# Tuning a minibinder against a PadR family regulator

Our target was a PadR family transcriptional regulator from Thermoprotei.

Target sequence: MTLREEPPLRRLKKKTGVECLWIYILAYLKSRDRYPYEIIHIIREKHGFDPGLVLPYVVFKKLEKANYVVSKTIGNRKYYSITDKGRRLLEDGLKYLEELVNSLKEAD

Starting binder sequence: DEEEEELEELMQILSDMYENAKDDPEEMKDLLEALKRILKNAGKYFSPEHREMLRQFVKFMIREVKKRYEELLEQ

Here is the predicted structure of the unmutated complex.
């Protein structure tokens, strides 16, 4: 393991990664219903950070309380589905990030 | 009591994690490590009475997870 990444960039990755799990969760619910461990595995493999186990479950419950997702139990697994409200939040979040990136690239 | 509600919510989250993971040995192993960290670190965020309730619950869950993990390996 190498730790050659500059501290400010490492902090940015933390702030947009483990500290911003809701956008990852909603993104991976966009195309299909999933159970939490499924999303945890995807984040580890595709985005290169480990969100842990407890924090994602806390975030799922917060998203459900705010009606961005709903849940159902199939067999022993609790599956989550994104709502229309959740889709709009995801779209707004992605638009915000895109506009932020573009704005910073064009700074003069 | 907001602390009691937070404790109950955490205990329910841990139970949900078990139910979601109980047929997958890799997920059970990850859960075991998470429970061990909770047992070691979580006590500082609750009153002594609620801390003891959480510790007893987590110790119970660790035993159940270990038992289930061994059952999965024998299958």
């Amino acid at each position: 393991m190498t730790l050659r990444e500059e501290p400010p960039l490492r902090r940015l990755k933390k702030k947009t990664g483990v500290e911003c799990l809701w956008i990852y969760i909603l993104a991976y619910l966009k195309s299909r219903d999933r159970y939490p461990y499924e999303i945890i595995h995807i984040i580890r493999e595709k985005h290169g950070f480990d969100p842990g186990l407890v924090l994602p479950y806390v975030v799922f419950k917060k998203l459900e309380k705010a009606n961005y997702v709903v849940s159902k139990t199939i067999g022993n697994r609790k599956y989550y589905s994104i709502t229309d409200k959740g889709r709009r939040l995801l779209e707004d979040g992605l638009k915000y990030l895109e506009e932020l990136v573009n704005s910073l690239k064009e700074a003069d | 009591d907001e602390e009691e509600e937070e404790l109950e919510e955490l205990m329910q989250i841990l139970s949900d994690m078990y139910e979601n993971a109980k047929d997958d040995p890799e997920e059970m192993k990850d859960l075991l490590e998470a429970l061990k960290r909770i047992l070691k670190n979580a006590g500082k965020y609750f009153s002594p009475e609620h801390r003891e309730m959480l510790r007893q619950f987590v110790k119970f869950m660790i035993r159940e997870v270990k038992k289930r993990y061994e059952e999965l390996l024998e299958q």

Every structure and outcome here was computed, so the verdicts reflect predicted interface scores, not measured affinities.

## The first helix

We began with M17W, and predicted affinity was far lower than for the starting design, our initial template. The binder's Met17 had nestled against the target's Leu53, Val54 and Tyr57. With tryptophan, no reliable pose emerged, perhaps because a rigid double ring could not fit where a flexible chain had.

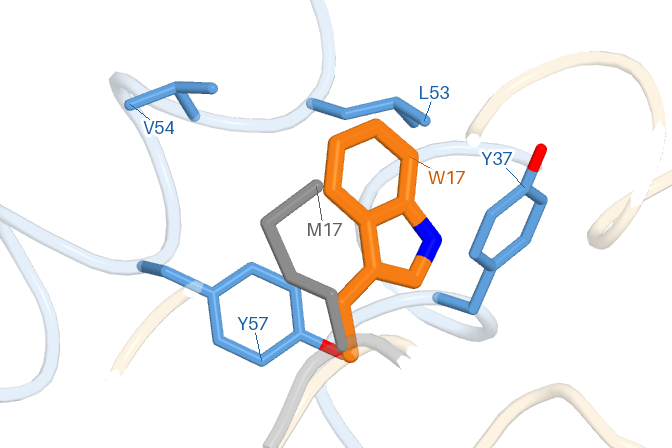
M17W laid onto the earlier pose, with the old side chain gray, the new one orange, and target residues Tyr37, Leu53, Val54 and Tyr57 blue. Throughout, dashed lines are the polar contacts of just the one model drawn; the text goes by what most predictions agree on, which may be fewer bonds.

N20W came out level in the prediction, so the template stayed. The binder's Asn20 had made hydrogen bonds involving backbone atoms with the target's Arg77 and Lys78. Tryptophan instead leaned on target Tyr57 and Lys78, with backbone hydrogen bonds to Asn76 and Arg77, apparently an even trade.

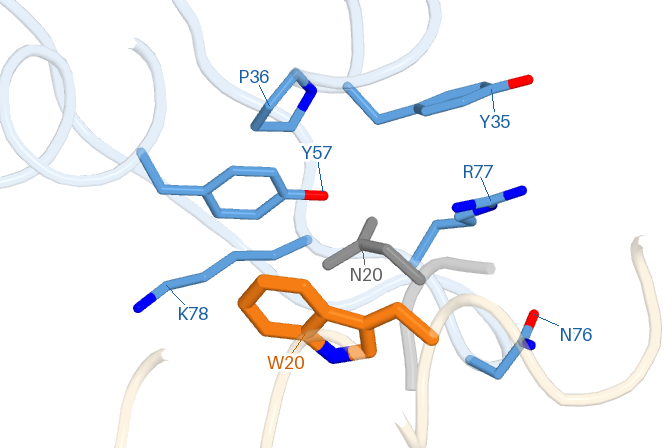
N20W beside target residues Tyr57, Asn76, Arg77 and Lys78.

A21L was superior by the score and became the template. The binder's small Ala21 had only grazed the target's Arg77, whereas leucine reached the ring of target Tyr37. That added hydrophobic packing probably outweighed a lost contact between binder Ile13 and target Tyr57.

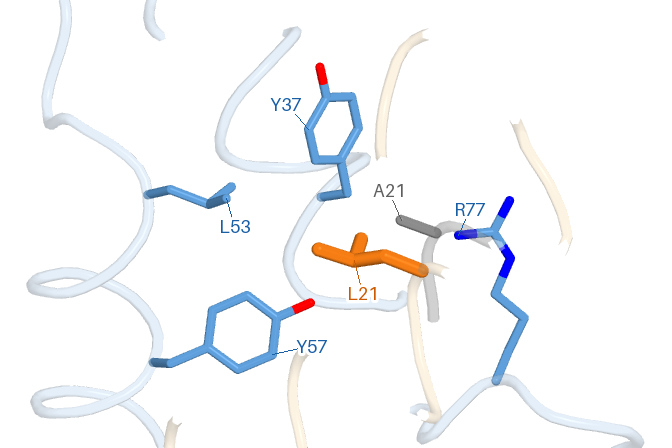
A21L among target residues Tyr37, Leu53, Tyr57 and Arg77.

What about leucine's isomer? L21I came out behind the new template in the prediction. Both side chains touched the target's Tyr37, so the contacts left the difference unexplained. Isoleucine branches closer to the backbone, which may have suited this helical site less well.

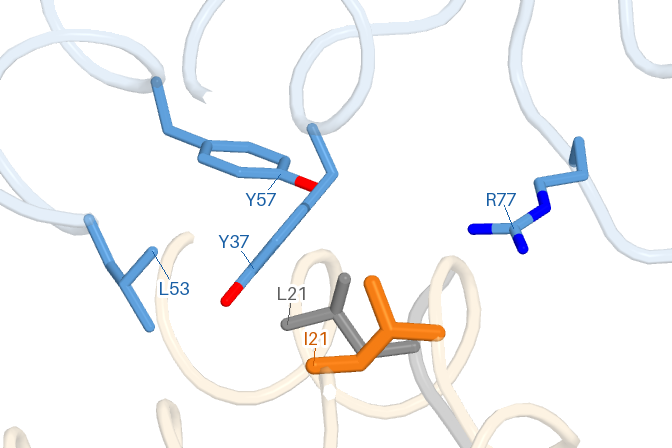
L21I among target residues Tyr37, Leu53, Tyr57 and Arg77.

## Around the target's Arg77

With E27K, on the binder's second helix, predicted affinity was much lower. Glu27 had rested on the target's Tyr37 and formed a salt bridge with its Arg77, but the lysine candidate could not be placed with confidence. Reversing the charge likely turned attraction into repulsion.

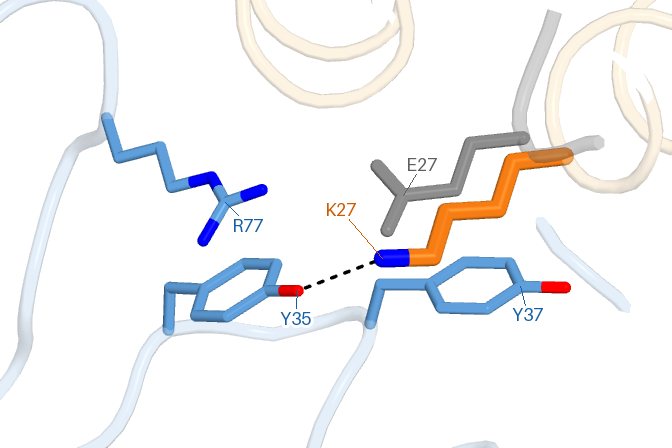
E27K near target residues Tyr35, Tyr37 and Arg77.

Back on the first helix, N20I was far inferior by the score. Asparagine's hydrogen bonds to the target's Arg77 and Lys78 gave way to an uncertain pose. Since tryptophan had been tolerated earlier, size alone seemed an unlikely cause; isoleucine's branching may have disturbed the backbone's approach to the target.

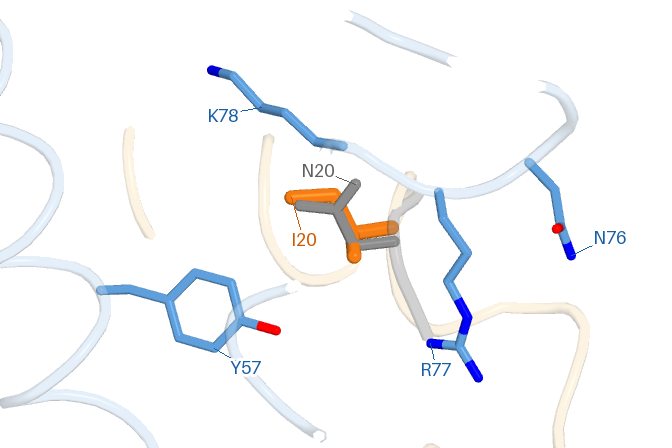
N20I beside target residues Tyr57, Asn76, Arg77 and Lys78.

At the same position, N20D came out ahead in the prediction and joined Leu21 in the template. Aspartate kept the hydrogen bonds to the target's Arg77 and Lys78, adding packing and a hydrogen bond with its Tyr57. A negative charge plausibly suited those basic neighbours as well.

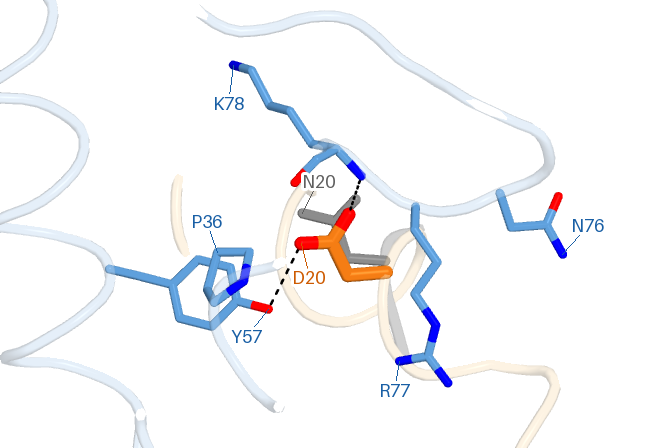
N20D beside target residues Tyr57, Asn76, Arg77 and Lys78.

## The target's Lys61, Arg44 and Tyr37

Q12E, on the first helix, left predicted affinity essentially unchanged and was not kept. Glutamine had just brushed the target's Lys61; now both Glu12 and Asp16 of the binder formed salt bridges with it. Such pairs may earn little where water competes for the charges.

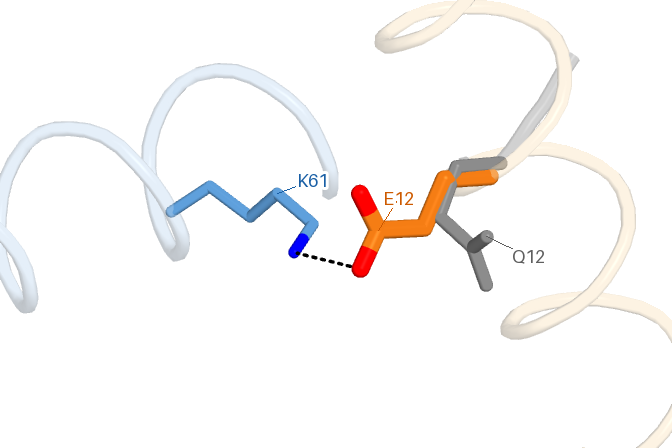
Q12E opposite the target's Lys61.

Predicted affinity was higher with D30E, on the second helix, and this candidate became the template. Like aspartate, glutamate packed against and hydrogen-bonded to the target's Tyr37 while pairing with its Arg44. Elsewhere, binder Ile13, Asp20 and Leu21 gained packing on target Tyr57, Arg77 and Leu53, respectively. The longer side chain may have let the whole binder settle more snugly.

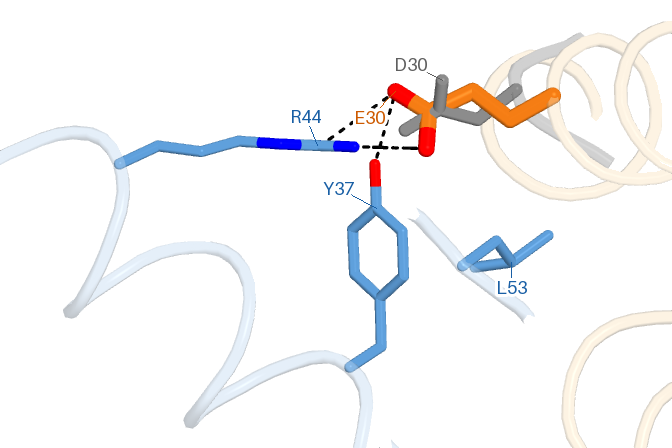
D30E with target residues Tyr37, Arg44 and Leu53.

E27R was inferior to this template by the score. Arginine still lay against the target's Tyr37 and even hydrogen-bonded to it, but gave up the salt bridge to target Arg77 and brought positive charge near Arg44. As with lysine, mismatched charge was a likely cause.

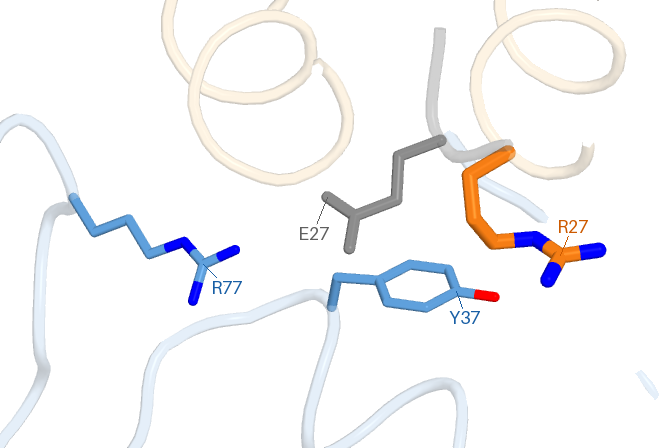
E27R near target residues Tyr37 and Arg77.

## The target's Asn76 loop and its surroundings

K22M, on the binder's first helix, came out behind in the prediction. Lysine and methionine alike only skimmed the target's Asn76. The salt bridge from binder Glu27 to target Arg77 disappeared, however, suggesting an indirect effect.

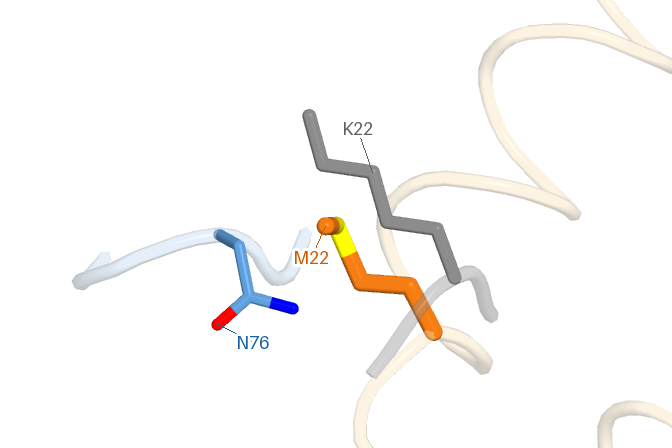
K22M next to the target's Asn76.

With K22L, the candidate fell far behind the template in the prediction. Leucine also hardly met the target's Asn76, and this time binder Glu27 kept its salt bridge, so that loss could not explain both results. Both mutations cost binder Asp20 its packing on target Arg77, but the contacts did not account for the size of this drop.

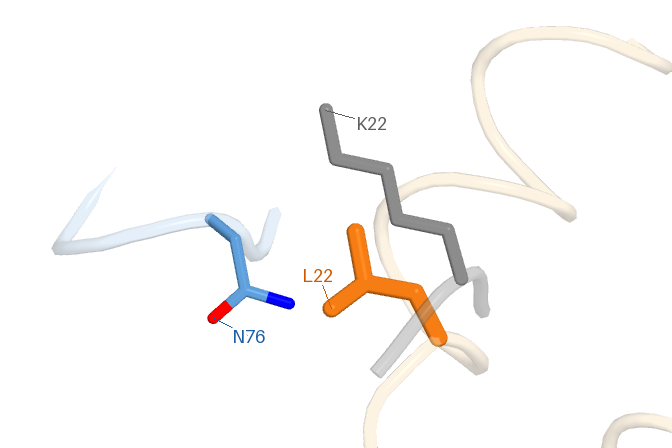
K22L next to the target's Asn76.

On the second helix, E27W gave much lower predicted affinity. Tryptophan spread across the target's Pro36, Tyr37, Ile40 and Leu53, but glutamate's salt bridge to Arg77 was gone. Binder Asp20 also lost its packing and backbone hydrogen bond with that arginine. Extra hydrophobic contact apparently could not replace the charge pairing.

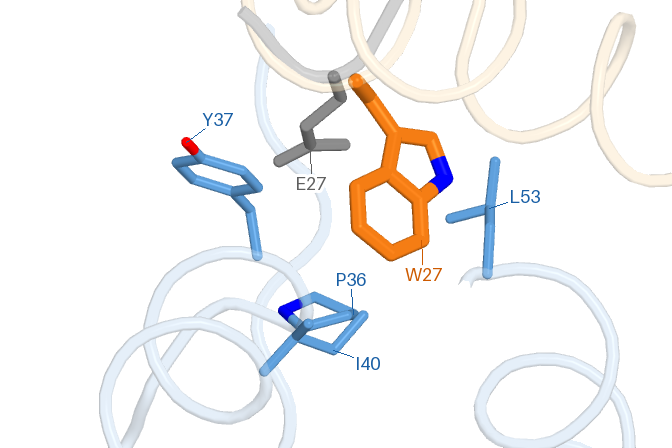
E27W, with the old binder laid onto the new pose, near target residues Pro36, Tyr37, Ile40 and Leu53.

E19R, on the first helix, proved inferior by the score. Glutamate had scarcely reached the target's Asn76, while arginine packed against it and made a backbone hydrogen bond. Those gains did not explain the result, though added positive charge may have been unwelcome near the target's Arg77 and Lys78.

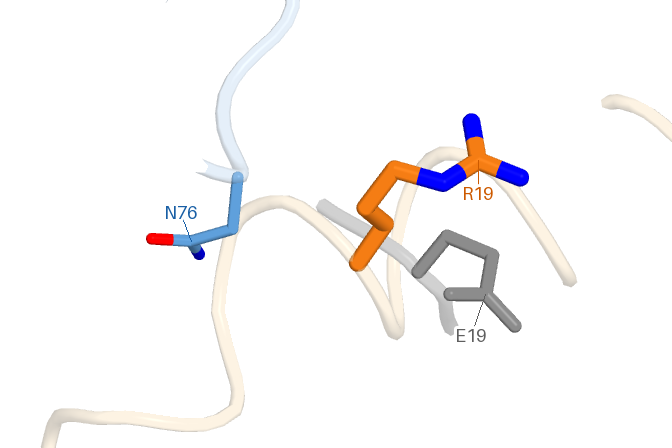
E19R next to the target's Asn76.

## Around the target's Leu53 and Tyr57

L31I, on the second helix, was far inferior by the score. Either side chain contacted the target's Leu53, while binder Ile13 lost its packing on target Lys61. So modest a change in contacts hardly explained the drop; isoleucine may have altered how the binder's helices fitted together.

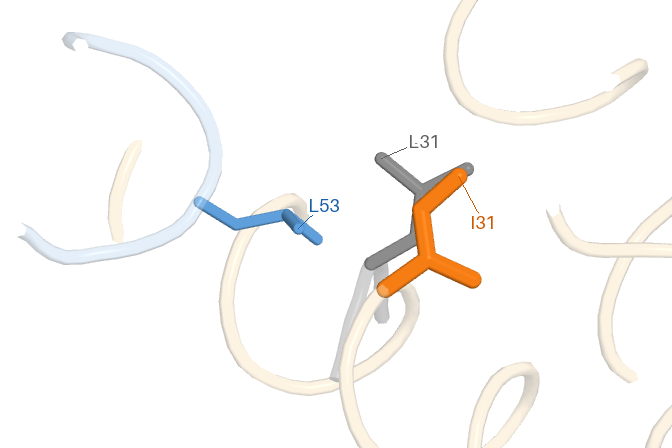
L31I against the target's Leu53.

Predicted affinity was lower for E30L. Glutamate's hydrogen bond and packing with the target's Tyr37 vanished, as did its salt bridge to Arg44, leaving leucine in only glancing contact with target Arg44 and Leu53. Binder Asp20 also let go of target Arg77 and Lys78, suggesting that the acid at position 30 had helped seat the neighbouring helix.

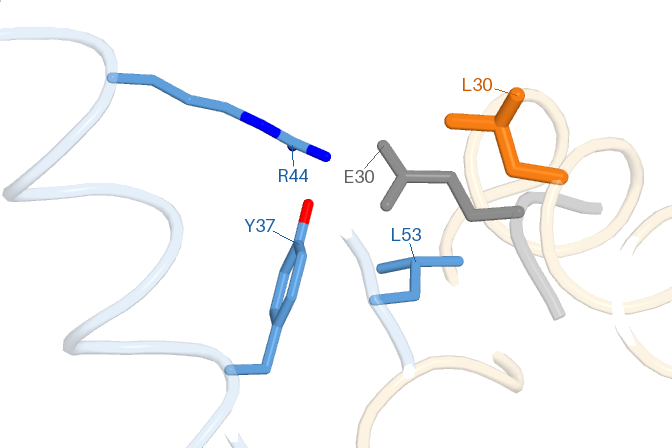
E30L with target residues Tyr37, Arg44 and Leu53.

D20N, which restored the binder's original residue, came out behind in the prediction. Asparagine retained the hydrogen bonds to the target's Arg77 and Lys78 but lost the one to Tyr57, along with packing on Arg77. This reversal showed that aspartate still helped the score with binder Glu30 in place.

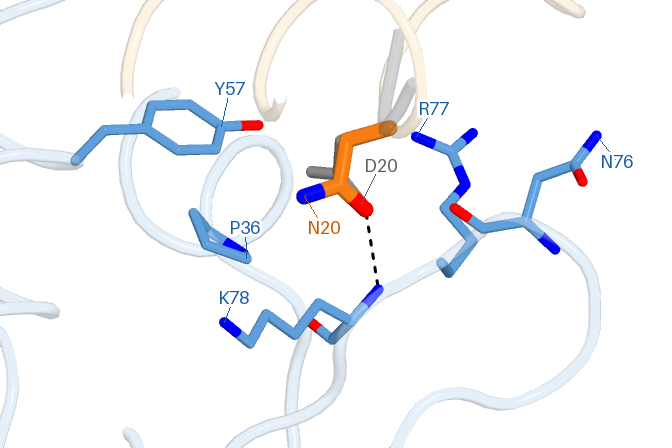
D20N beside target residues Tyr57, Asn76, Arg77 and Lys78.

## The whole interface

The best design carried A21L, N20D and D30E. It came out far ahead of the start in the prediction, and its interface was modelled with confidence.

Final binder sequence: DEEEEELEELMQILSDMYEDLKDDPEEMKELLEALKRILKNAGKYFSPEHREMLRQFVKFMIREVKKRYEELLEQ

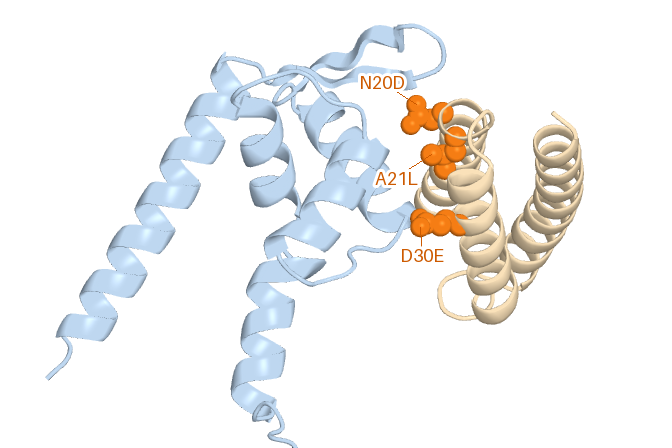
The final complex, with the target pale blue, the binder pale orange, and side chains that differ from the start as orange spheres.

So what did this target want from a binder? The predictions favored a centre of medium-sized hydrophobic side chains. Binder Met17 covered target Leu53, Val54 and Tyr57, binder Leu21 spanned target Tyr37 and Leu53, and binder Leu31 also met that leucine. The binder's Ile13 and Ala34 extended the patch, though neither was varied.

Around that centre, the predictions favored acids on the binder: a short Asp20 at the target's Tyr57, Arg77 and Lys78, Glu27 at its Arg77, and the longer Glu30 at its Tyr37 and Arg44. Binder Glu9 and Asp23, also untested, added polar links to target Lys65 and Asn76, respectively. Lysine was preferred to methionine or leucine at binder position 22, for unclear reasons.

The binder changes to avoid, by these predictions, were tryptophan at 17, isoleucine at 20, 21 or 31, positive charge at 19 or 27, and a hydrophobic side chain in place of the acid at 27 or 30.